# Nanobody design against a DUF2442 domain-containing protein

The target is a DUF2442 domain-containing protein from Spirochaetia.

Target sequence: MIQVIQVLPQDNYDVVIYFNNGVIKKYNVGHLVGKGVFKVLEDKKFYRENCTVLNHTLAWTLDGSYDPEHCIDLDPLVLYQEGVVIQDPLEVRA

Starting nanobody sequence: EVQLVESGGGLVQPGGSLRLSCAASGRTFSRYAMAWFRQAPGQEREFVAGISSRSGYRLYADSVRGRFTNSRDNSKNTLYLQMNSLRAEDTAVYYCAALRADLFEGELPPDEMDYWGQGTLVTVSS

Predicted complex (target, then binder):
Amino acid sequence: MIQVIQVLPQDNYDVVIYFNNGVIKKYNVGHLVGKGVFKVLEDKKFYRENCTVLNHTLAWTLDGSYDPEHCIDLDPLVLYQEGVVIQDPLEVRA
Amino acid sequence: EVQLVESGGGLVQPGGSLRLSCAASGRTFSRYAMAWFRQAPGQEREFVAGISSRSGYRLYADSVRGRFTNSRDNSKNTLYLQMNSLRAEDTAVYYCAALRADLFEGELPPDEMDYWGQGTLVTVSS
């Protein structure tokens, strides 16, 4: 069962996603920003600070409680299928 | 055209679990928002859970939030509903439905759905 174990939001709305099978992918959420429930992501502080893992996937806590029932969460299999494989940015020294 | 076929319904005790599947035919399954609805005897169909065509954003009716998990596998054209902590009031015929849309928010009314499956019966009996 594919699950997300770590997420790293980037300034350009790319999110680096670590999956439980060791694969690391990048998924851009910019196409969602400003639409419906994703209007909150227009606030870049919210986008960066409320981004977390809930329900074993990429999520944003809506009320800061980190309650898995009060978040925006994305299907981890969709993220896995649509994301782009990358190297671990935490292991790369620039 | 999209054809939808549900499976996985059955009899379960309160507190039990079931996983429903919805097989979709059609090469553009990934372009549809998908939803589960249910209909108890003498009631209208009600929204249970939805999942967007893009991003996999997931939405739940308040009565099932925290107990049910909606997911989709676009490579298999399949929608899933994991139902945990089942209660007698969850007894219903469960329907898979599809809407040709990119995004959605809020509960989806039944009359906005483009395609419906035949339904699968879930009975939660004490």
């Amino acid at each position: 069962m594919i699950q997300v174990i770590q997420v790293l939001p980037q300034d350009n709305y790319d999110v680096v996603i670590y999956f439980n099978n060791g694969v690391i992918k990048k998924y851009n959420v910019g196409h969602l920003v400003g639409k419906g429930v994703f209007k909150v992501l227009e606030d870049k502080k919210f986008y960066r600070e409320n981004c977390t893992v809930l329900n074993h996937t990429l999520a944003w806590t809506l009320d800061g409680s980190y309650d898995p029932e009060h978040c925006i969460d994305l299907d981890p299999l969709v993220l896995y299928q649509e994301g782009v494989v990358i190297q671990d940015p935490l292991e790369v020294r620039a | 055209e999209v054809q939808l076929v549900e499976s996985g319904g059955g009899l379960v005790q309160p507190g039990g679990s079931l996983r429903l599947s919805c097989a979709a035919s059609g090469r553009t399954f990934s372009r549809y928002a998908m939803a589960w609805f249910r209909q108890a005897p003498g009631q209208e169909r009600e929204f249970v859970a939805g999942i967007s065509s893009r991003s996999g954003y997931r939405l739940y009716a308040d009565s099932v939030r925290g107990r049910f998990t909606n997911s989709r596998d676009n490579s298999k054209n399949t929608l899933y509903l994991q139902m945990n902590s089942l209660r007698a009031e969850d007894t219903a015929v469960y329907y898979c439905a599809a809407l040709r849309a990119d995004l959605f928010e809020g509960e989806l009314p039944p009359d906005e759905m483009d395609y419906w499956g035949q339904g699968t019966l879930v009975t939660v009996s004490s």

All structures and outcomes here are computed predictions, and none has been checked by experiment.

## CDR2 around target Asp75

Step 1 makes the mutation I51L in the starting design (residues are numbered sequentially along each chain, not by an antibody scheme). The binder's Ile51, in CDR2, rests against target Asp75. The mutation is predicted to destabilize the complex, and the variant has no reliable binding pose. Leucine matches isoleucine in size but branches farther from the backbone, so side-chain shape probably matters here.

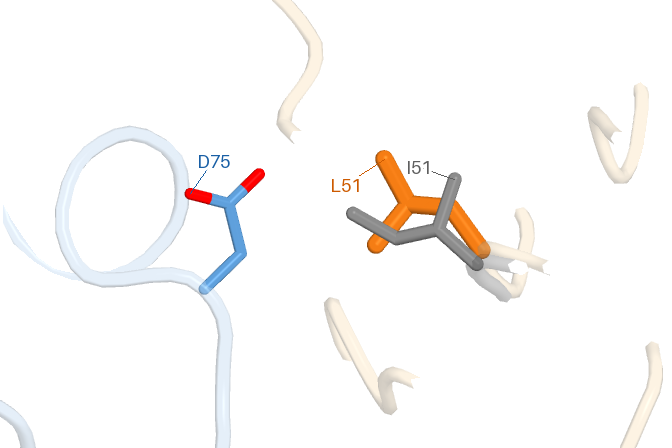
I51L beside target Asp75, with the old side chain in gray, the new one in orange and the target in blue. Only one of the repeated predictions is pictured each time, with dashes for its possible hydrogen bonds; the text goes by what most predictions agree on, which may be fewer bonds.

Step 2, G56A, adds a methyl group to the binder's Gly56, whose backbone hydrogen bonds to the backbone of target Asp75. The predicted effect is a less stable complex. The model cannot place the variant with confidence. A side chain may crowd the close approach of the two backbones, or disfavor a loop conformation that glycine adopts easily.

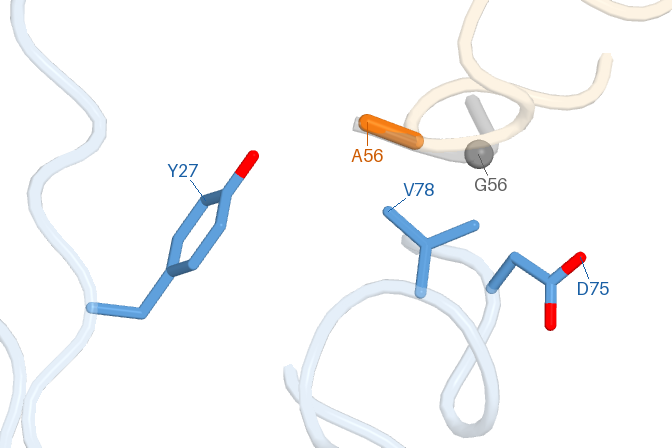
G56A with target Tyr27, Asp75 and Val78.

In step 3, I51A shortens the binder's Ile51, the residue lying against target Asp75. This is predicted to destabilize the complex, and no dependable pose emerges. Since neither leucine nor alanine replaces it well, isoleucine may supply both the bulk and the shape that hold CDR2 in position.

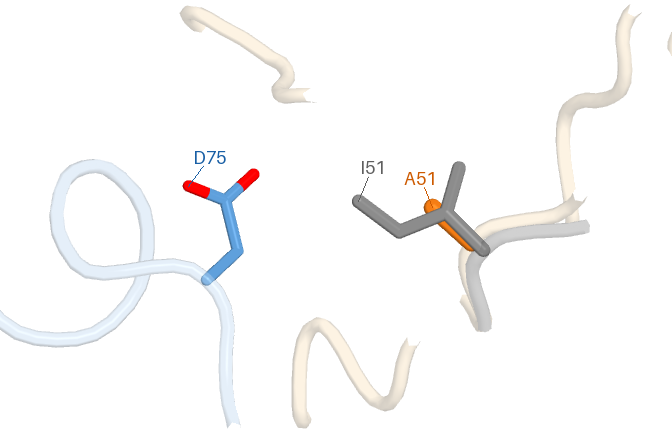
I51A next to target Asp75.

Step 4 is R58N. The binder's Arg58 pairs its backbone with that of target Asp73, forms a salt bridge with the same residue and touches target Asp75. Asparagine is predicted to destabilize the complex, so the starting design remains the running best. The variant's pose is uncertain, but a short, neutral amide cannot form a salt bridge, which is a plausible cost on this acidic stretch of the target.

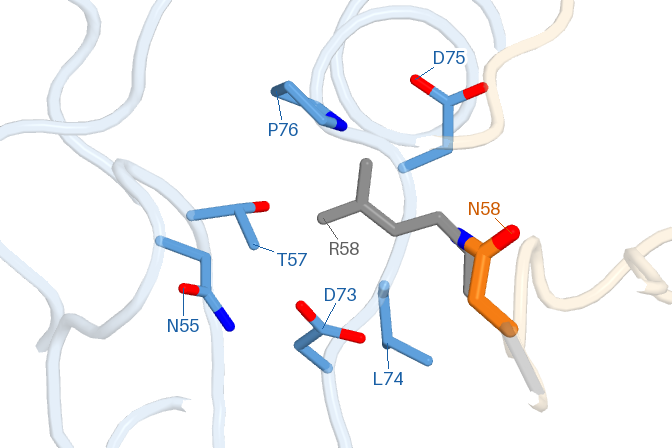
R58N laid onto the earlier design's pose, near target Asp73, Leu74 and Asp75.

## CDR2 near target His31 and Lys35

Step 5 introduces R54I. The binder's Arg54 lies against target His31, with its positive charge close to that of target Lys35. The mutation is predicted to stabilize the complex and is carried forward in the running best. Ile54 touches target His31 and Leu32, while the neighboring binder residue Ser55 gains hydrogen bonds to target Tyr27 and His31 and settles against Tyr27. The likely benefit is relief of charge repulsion, together with a nonpolar surface that lets the loop sit more closely.

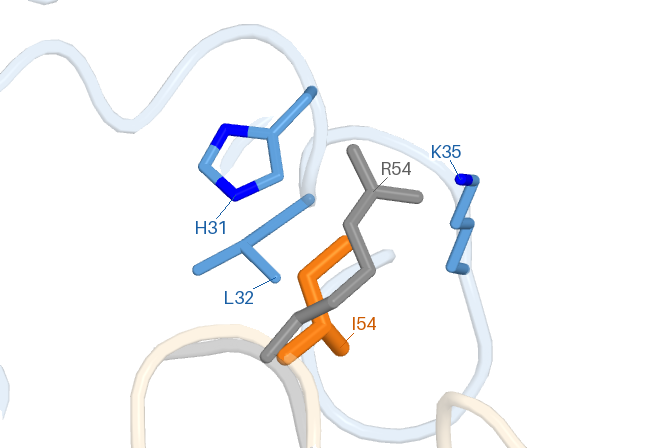
R54I with target His31, Leu32 and Lys35.

## CDR1 and CDR3

Step 6 adds R31K to the R54I design. The binder's Arg31, in CDR1, has no persistent contact with the target. Lysine here is predicted to stabilize the complex, making R31K+R54I the running best. Lys31 makes no lasting contact either, so the contacts do not explain the gain.

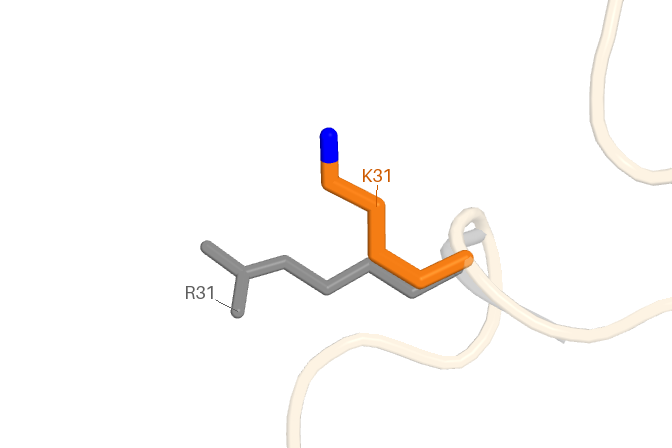
R31K, with no target residue close enough to be drawn.

Step 7, E105L, changes the binder's Glu105, a CDR3 residue that sits against target Gly36. The prediction is a strongly destabilized complex, with no trustworthy pose. Glutamate may suit a partly exposed position or help maintain the shape of CDR3, though its contact with Gly36 alone does not account for so large a loss.

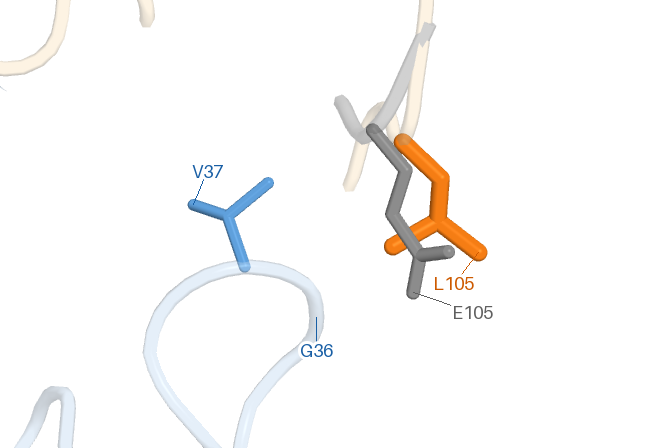
E105L superimposed on the earlier design's pose, beside target Gly36 and Val37.

Farther along CDR3, step 8 makes P109K at a binder proline that does not consistently touch the target. Predicted stability is essentially unchanged, and the running best keeps proline. Lys109 also finds no steady partner, which suggests that this position contributes little to the interface.

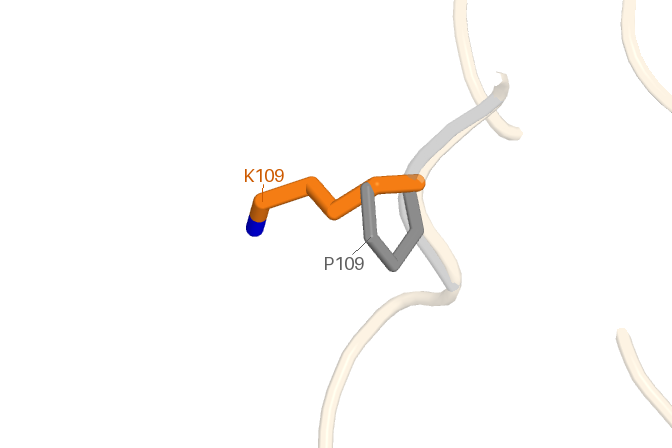
P109K, with no target residue near enough to appear.

## CDR2 along the target's Asp73–Asp75 loop and nonpolar patch

Step 9 tries G56I at the binder glycine that shares a main-chain hydrogen bond with target Asp75. It is predicted to destabilize the complex severely, and the variant cannot be positioned reliably. The loss is larger than with alanine, although the parent design differs. This fits a site with little room for a side chain, particularly one that branches next to the backbone.

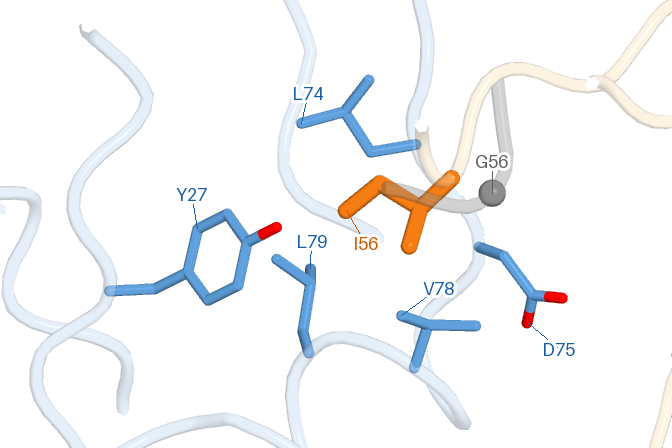
G56I among target Tyr27, Leu74, Asp75, Val78 and Leu79.

Step 10 is S55Y. In the running best, the binder's Ser55 hydrogen bonds to target Tyr27 and His31 and lies against Tyr27, Leu32 and Leu74. Tyrosine is predicted to destabilize the complex. It contacts target Tyr27, Val29, Leu32 and Leu74, but the hydrogen bonds are gone. Its large, rigid ring probably fits this patch too poorly to make up for them.

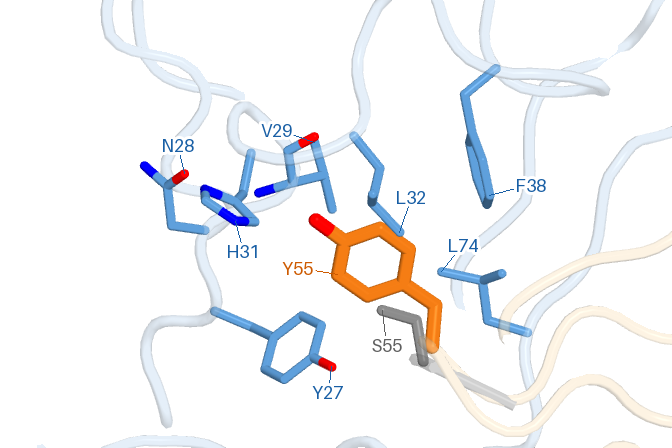
S55Y with target Tyr27, Val29, His31, Leu32 and Leu74.

With R58I, step 11 puts a nonpolar residue in place of the binder's Arg58, which has a salt bridge and a backbone hydrogen bond to target Asp73 and also meets Asp75. A large destabilization is predicted, and the binding pose becomes uncertain. Both a polar and a nonpolar replacement have now fared worse than arginine, suggesting that its positive charge and reach matter beside these aspartates.

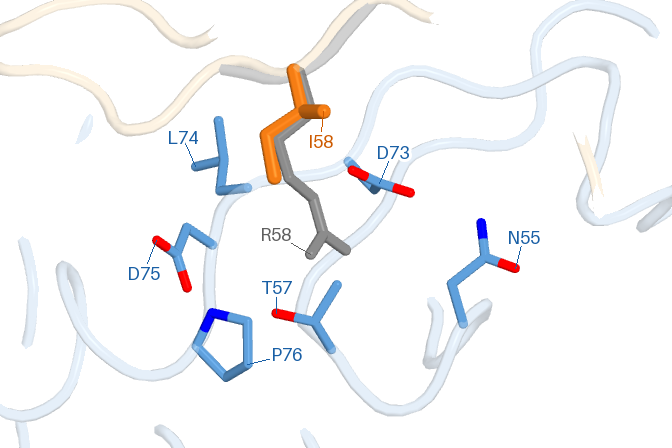
R58I overlaid on the earlier design's pose, near target Asp73, Leu74 and Asp75.

Step 12, S55I, replaces the binder serine that hydrogen bonds to target Tyr27 and His31 and also touches Leu32 and Leu74. This mutation is predicted to stabilize the complex greatly, and the running best becomes R31K+R54I+S55I.

Ile55 nestles among target Tyr27, Leu32, Phe38, Leu74 and Leu79, and its backbone hydrogen bonds to target Glu82. In the binder's framework, Asn74 gains a backbone-mediated hydrogen bond with target Gln81. The site appears to be a hydrophobic pocket that serine leaves underfilled. Isoleucine gives up serine's hydrogen bonds just as tyrosine does, but seems to repay the loss with a much closer fit.

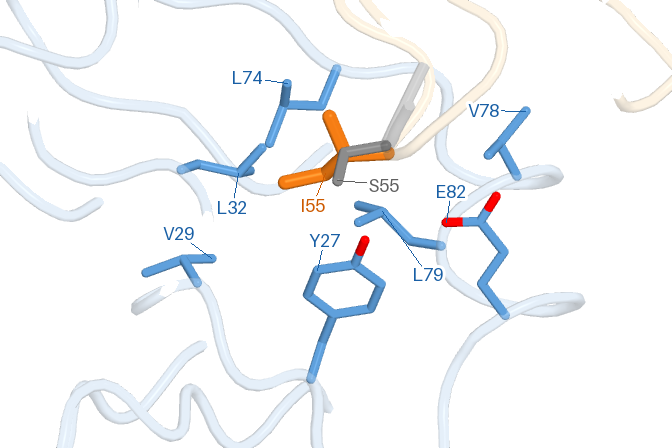
S55I with target Tyr27, Leu32, Leu74, Leu79 and Glu82.

Step 13 applies I54K to this new running best, in which the binder's Ile54 leans on target Leu32. The complex is predicted to be far less stable. Lys54 loses that contact and only grazes target Tyr27, Val78 and Glu82. Arginine and lysine both do worse than isoleucine here, probably because a positive side chain is a poor partner for target Leu32 and is unwelcome near target Lys35.

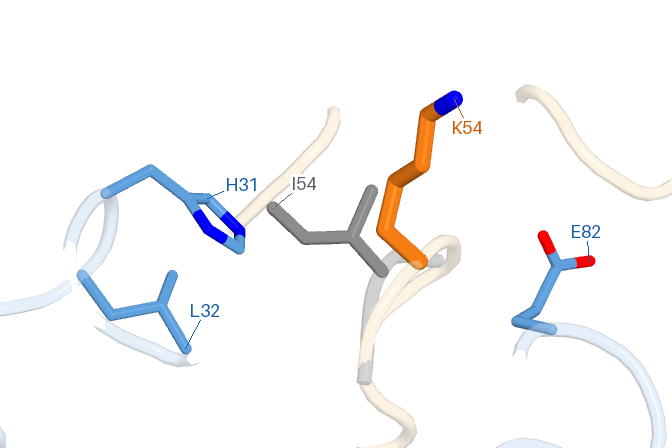
I54K with target His31, Leu32 and Glu82.

In step 14, G56K places a long, charged side chain at the binder's Gly56, still paired through its backbone with target Asp75. Lysine is predicted to destabilize the complex sharply, leaving no well-defined pose. The nearby target aspartates might attract a positive charge, but the results with alanine, isoleucine and lysine together suggest that space or backbone geometry is the overriding constraint.

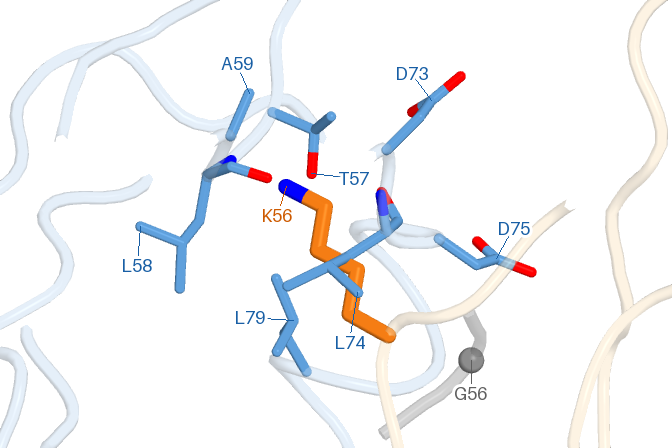
G56K laid onto the earlier design's pose, with target Asp73, Leu74, Asp75 and Leu79.

## CDR2 around target Phe38

Step 15, Y57F, removes the hydroxyl from the binder's Tyr57, which lies against target Val37 and Phe38. The complex is predicted to be about as stable as before, and the mutation is not kept. Phe57 retains those contacts and also reaches target Leu74. The ring seems to do the useful work, with little contribution from the hydroxyl.

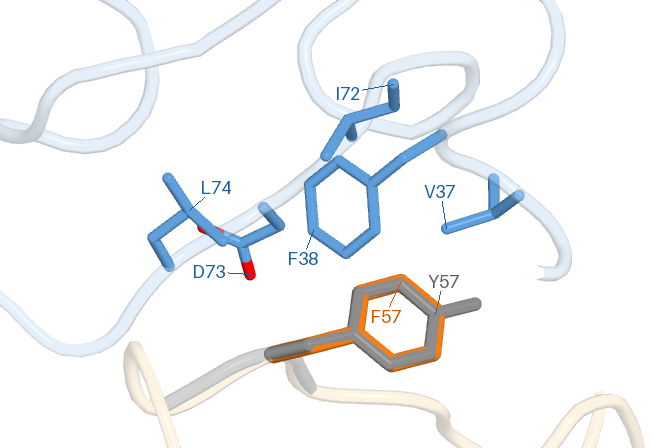
Y57F beside target Val37, Phe38 and Leu74.

Step 16 makes I55L. The binder's Ile55 contacts target Tyr27, Leu32, Phe38, Leu74 and Leu79 and has a backbone hydrogen bond to Glu82. Swapping it for its isomer is predicted to destabilize the complex strongly. Leu55 still meets target Tyr27, Leu32, Phe38 and Leu74, but loses Leu79 and the bond to Glu82. Moving the branch point probably changes how both side chain and backbone sit in the pocket, so hydrophobicity alone appears insufficient.

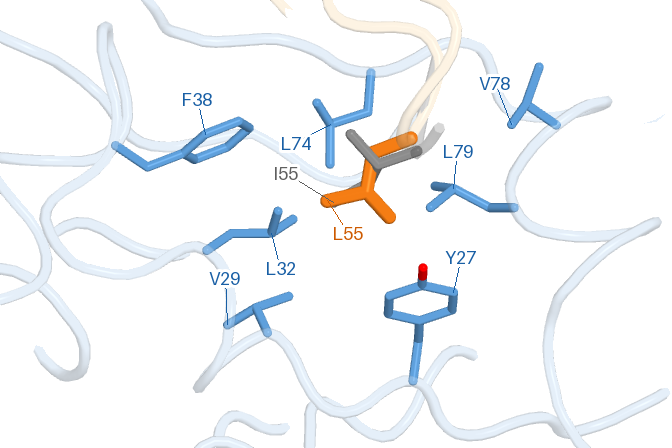
I55L among target Tyr27, Leu32, Phe38, Leu74 and Leu79.

Step 17, Y57Q, substitutes a flexible amide for the binder's Tyr57 ring, which rests on target Val37 and Phe38. The mutation is predicted to destabilize the complex. Gln57 touches the same residues and the binder's Arg58 gains packing against target Asp73, but its Glu105 loses contact with target Gly36. As phenylalanine is tolerated, the likely explanation is that an aromatic ring covers this nonpolar surface better than glutamine can.

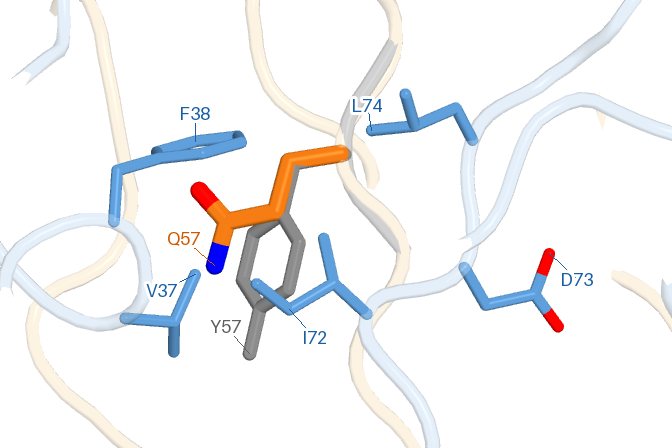
Y57Q beside target Val37, Phe38 and Asp73.

## The whole interface

The best design overall is R31K+R54I+S55I. It is predicted to form a far more stable complex than the starting nanobody, and its interface is modelled with confidence.

Final sequence: EVQLVESGGGLVQPGGSLRLSCAASGRTFSKYAMAWFRQAPGQEREFVAGISSIIGYRLYADSVRGRFTNSRDNSKNTLYLQMNSLRAEDTAVYYCAALRADLFEGELPPDEMDYWGQGTLVTVSS

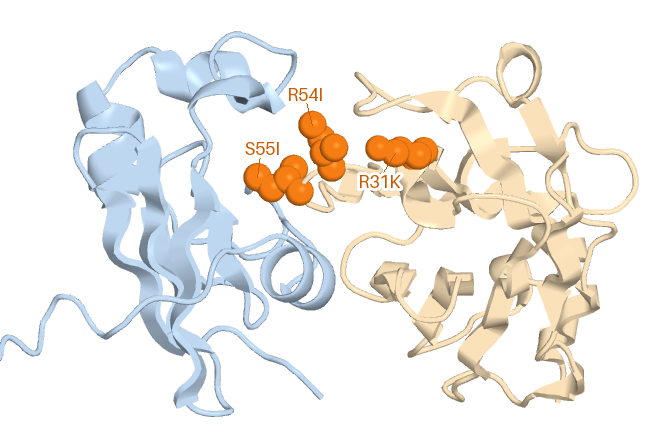
The whole final complex, with the target in pale blue, the binder in pale orange and the side chains of R31K+R54I+S55I as orange spheres.

The predictions favor a binder whose CDR2 matches two neighboring target surfaces, one nonpolar and one acidic. On the nonpolar side, they favor isoleucine at binder position 55 for the pocket formed by target Tyr27, Leu32, Phe38, Leu74 and Leu79. Binder position 54 does best with a nonpolar residue, here isoleucine, against target Leu32, and position 57 with an aromatic ring over target Val37 and Phe38. On the acidic side, they favor keeping the binder's Ile51 against target Asp75, Gly56 for backbone pairing with that aspartate, and Arg58 for its backbone bond and salt bridge to target Asp73.

Around this core, the binder's Leu103 touches target Lys35 and Phe38, and its Glu105 meets target Gly36. Framework residues Arg65, Arg72, Asp73 and Asn74 add contacts across target Glu69, Asp75, Leu77, Val78 and Gln81, though their side-chain preferences are untested. Lysine is favored over arginine at binder position 31 for no evident structural reason.

In the binder, the predictions argue against a positive charge at 54, leucine or tyrosine at 55, a side chain at 56, loss of the ring at 57, a neutral residue at 58, and leucine at 105. Even exchanging isoleucine for leucine is predicted to cost stability at both 51 and 55, so shape deserves as much attention as polarity on this target.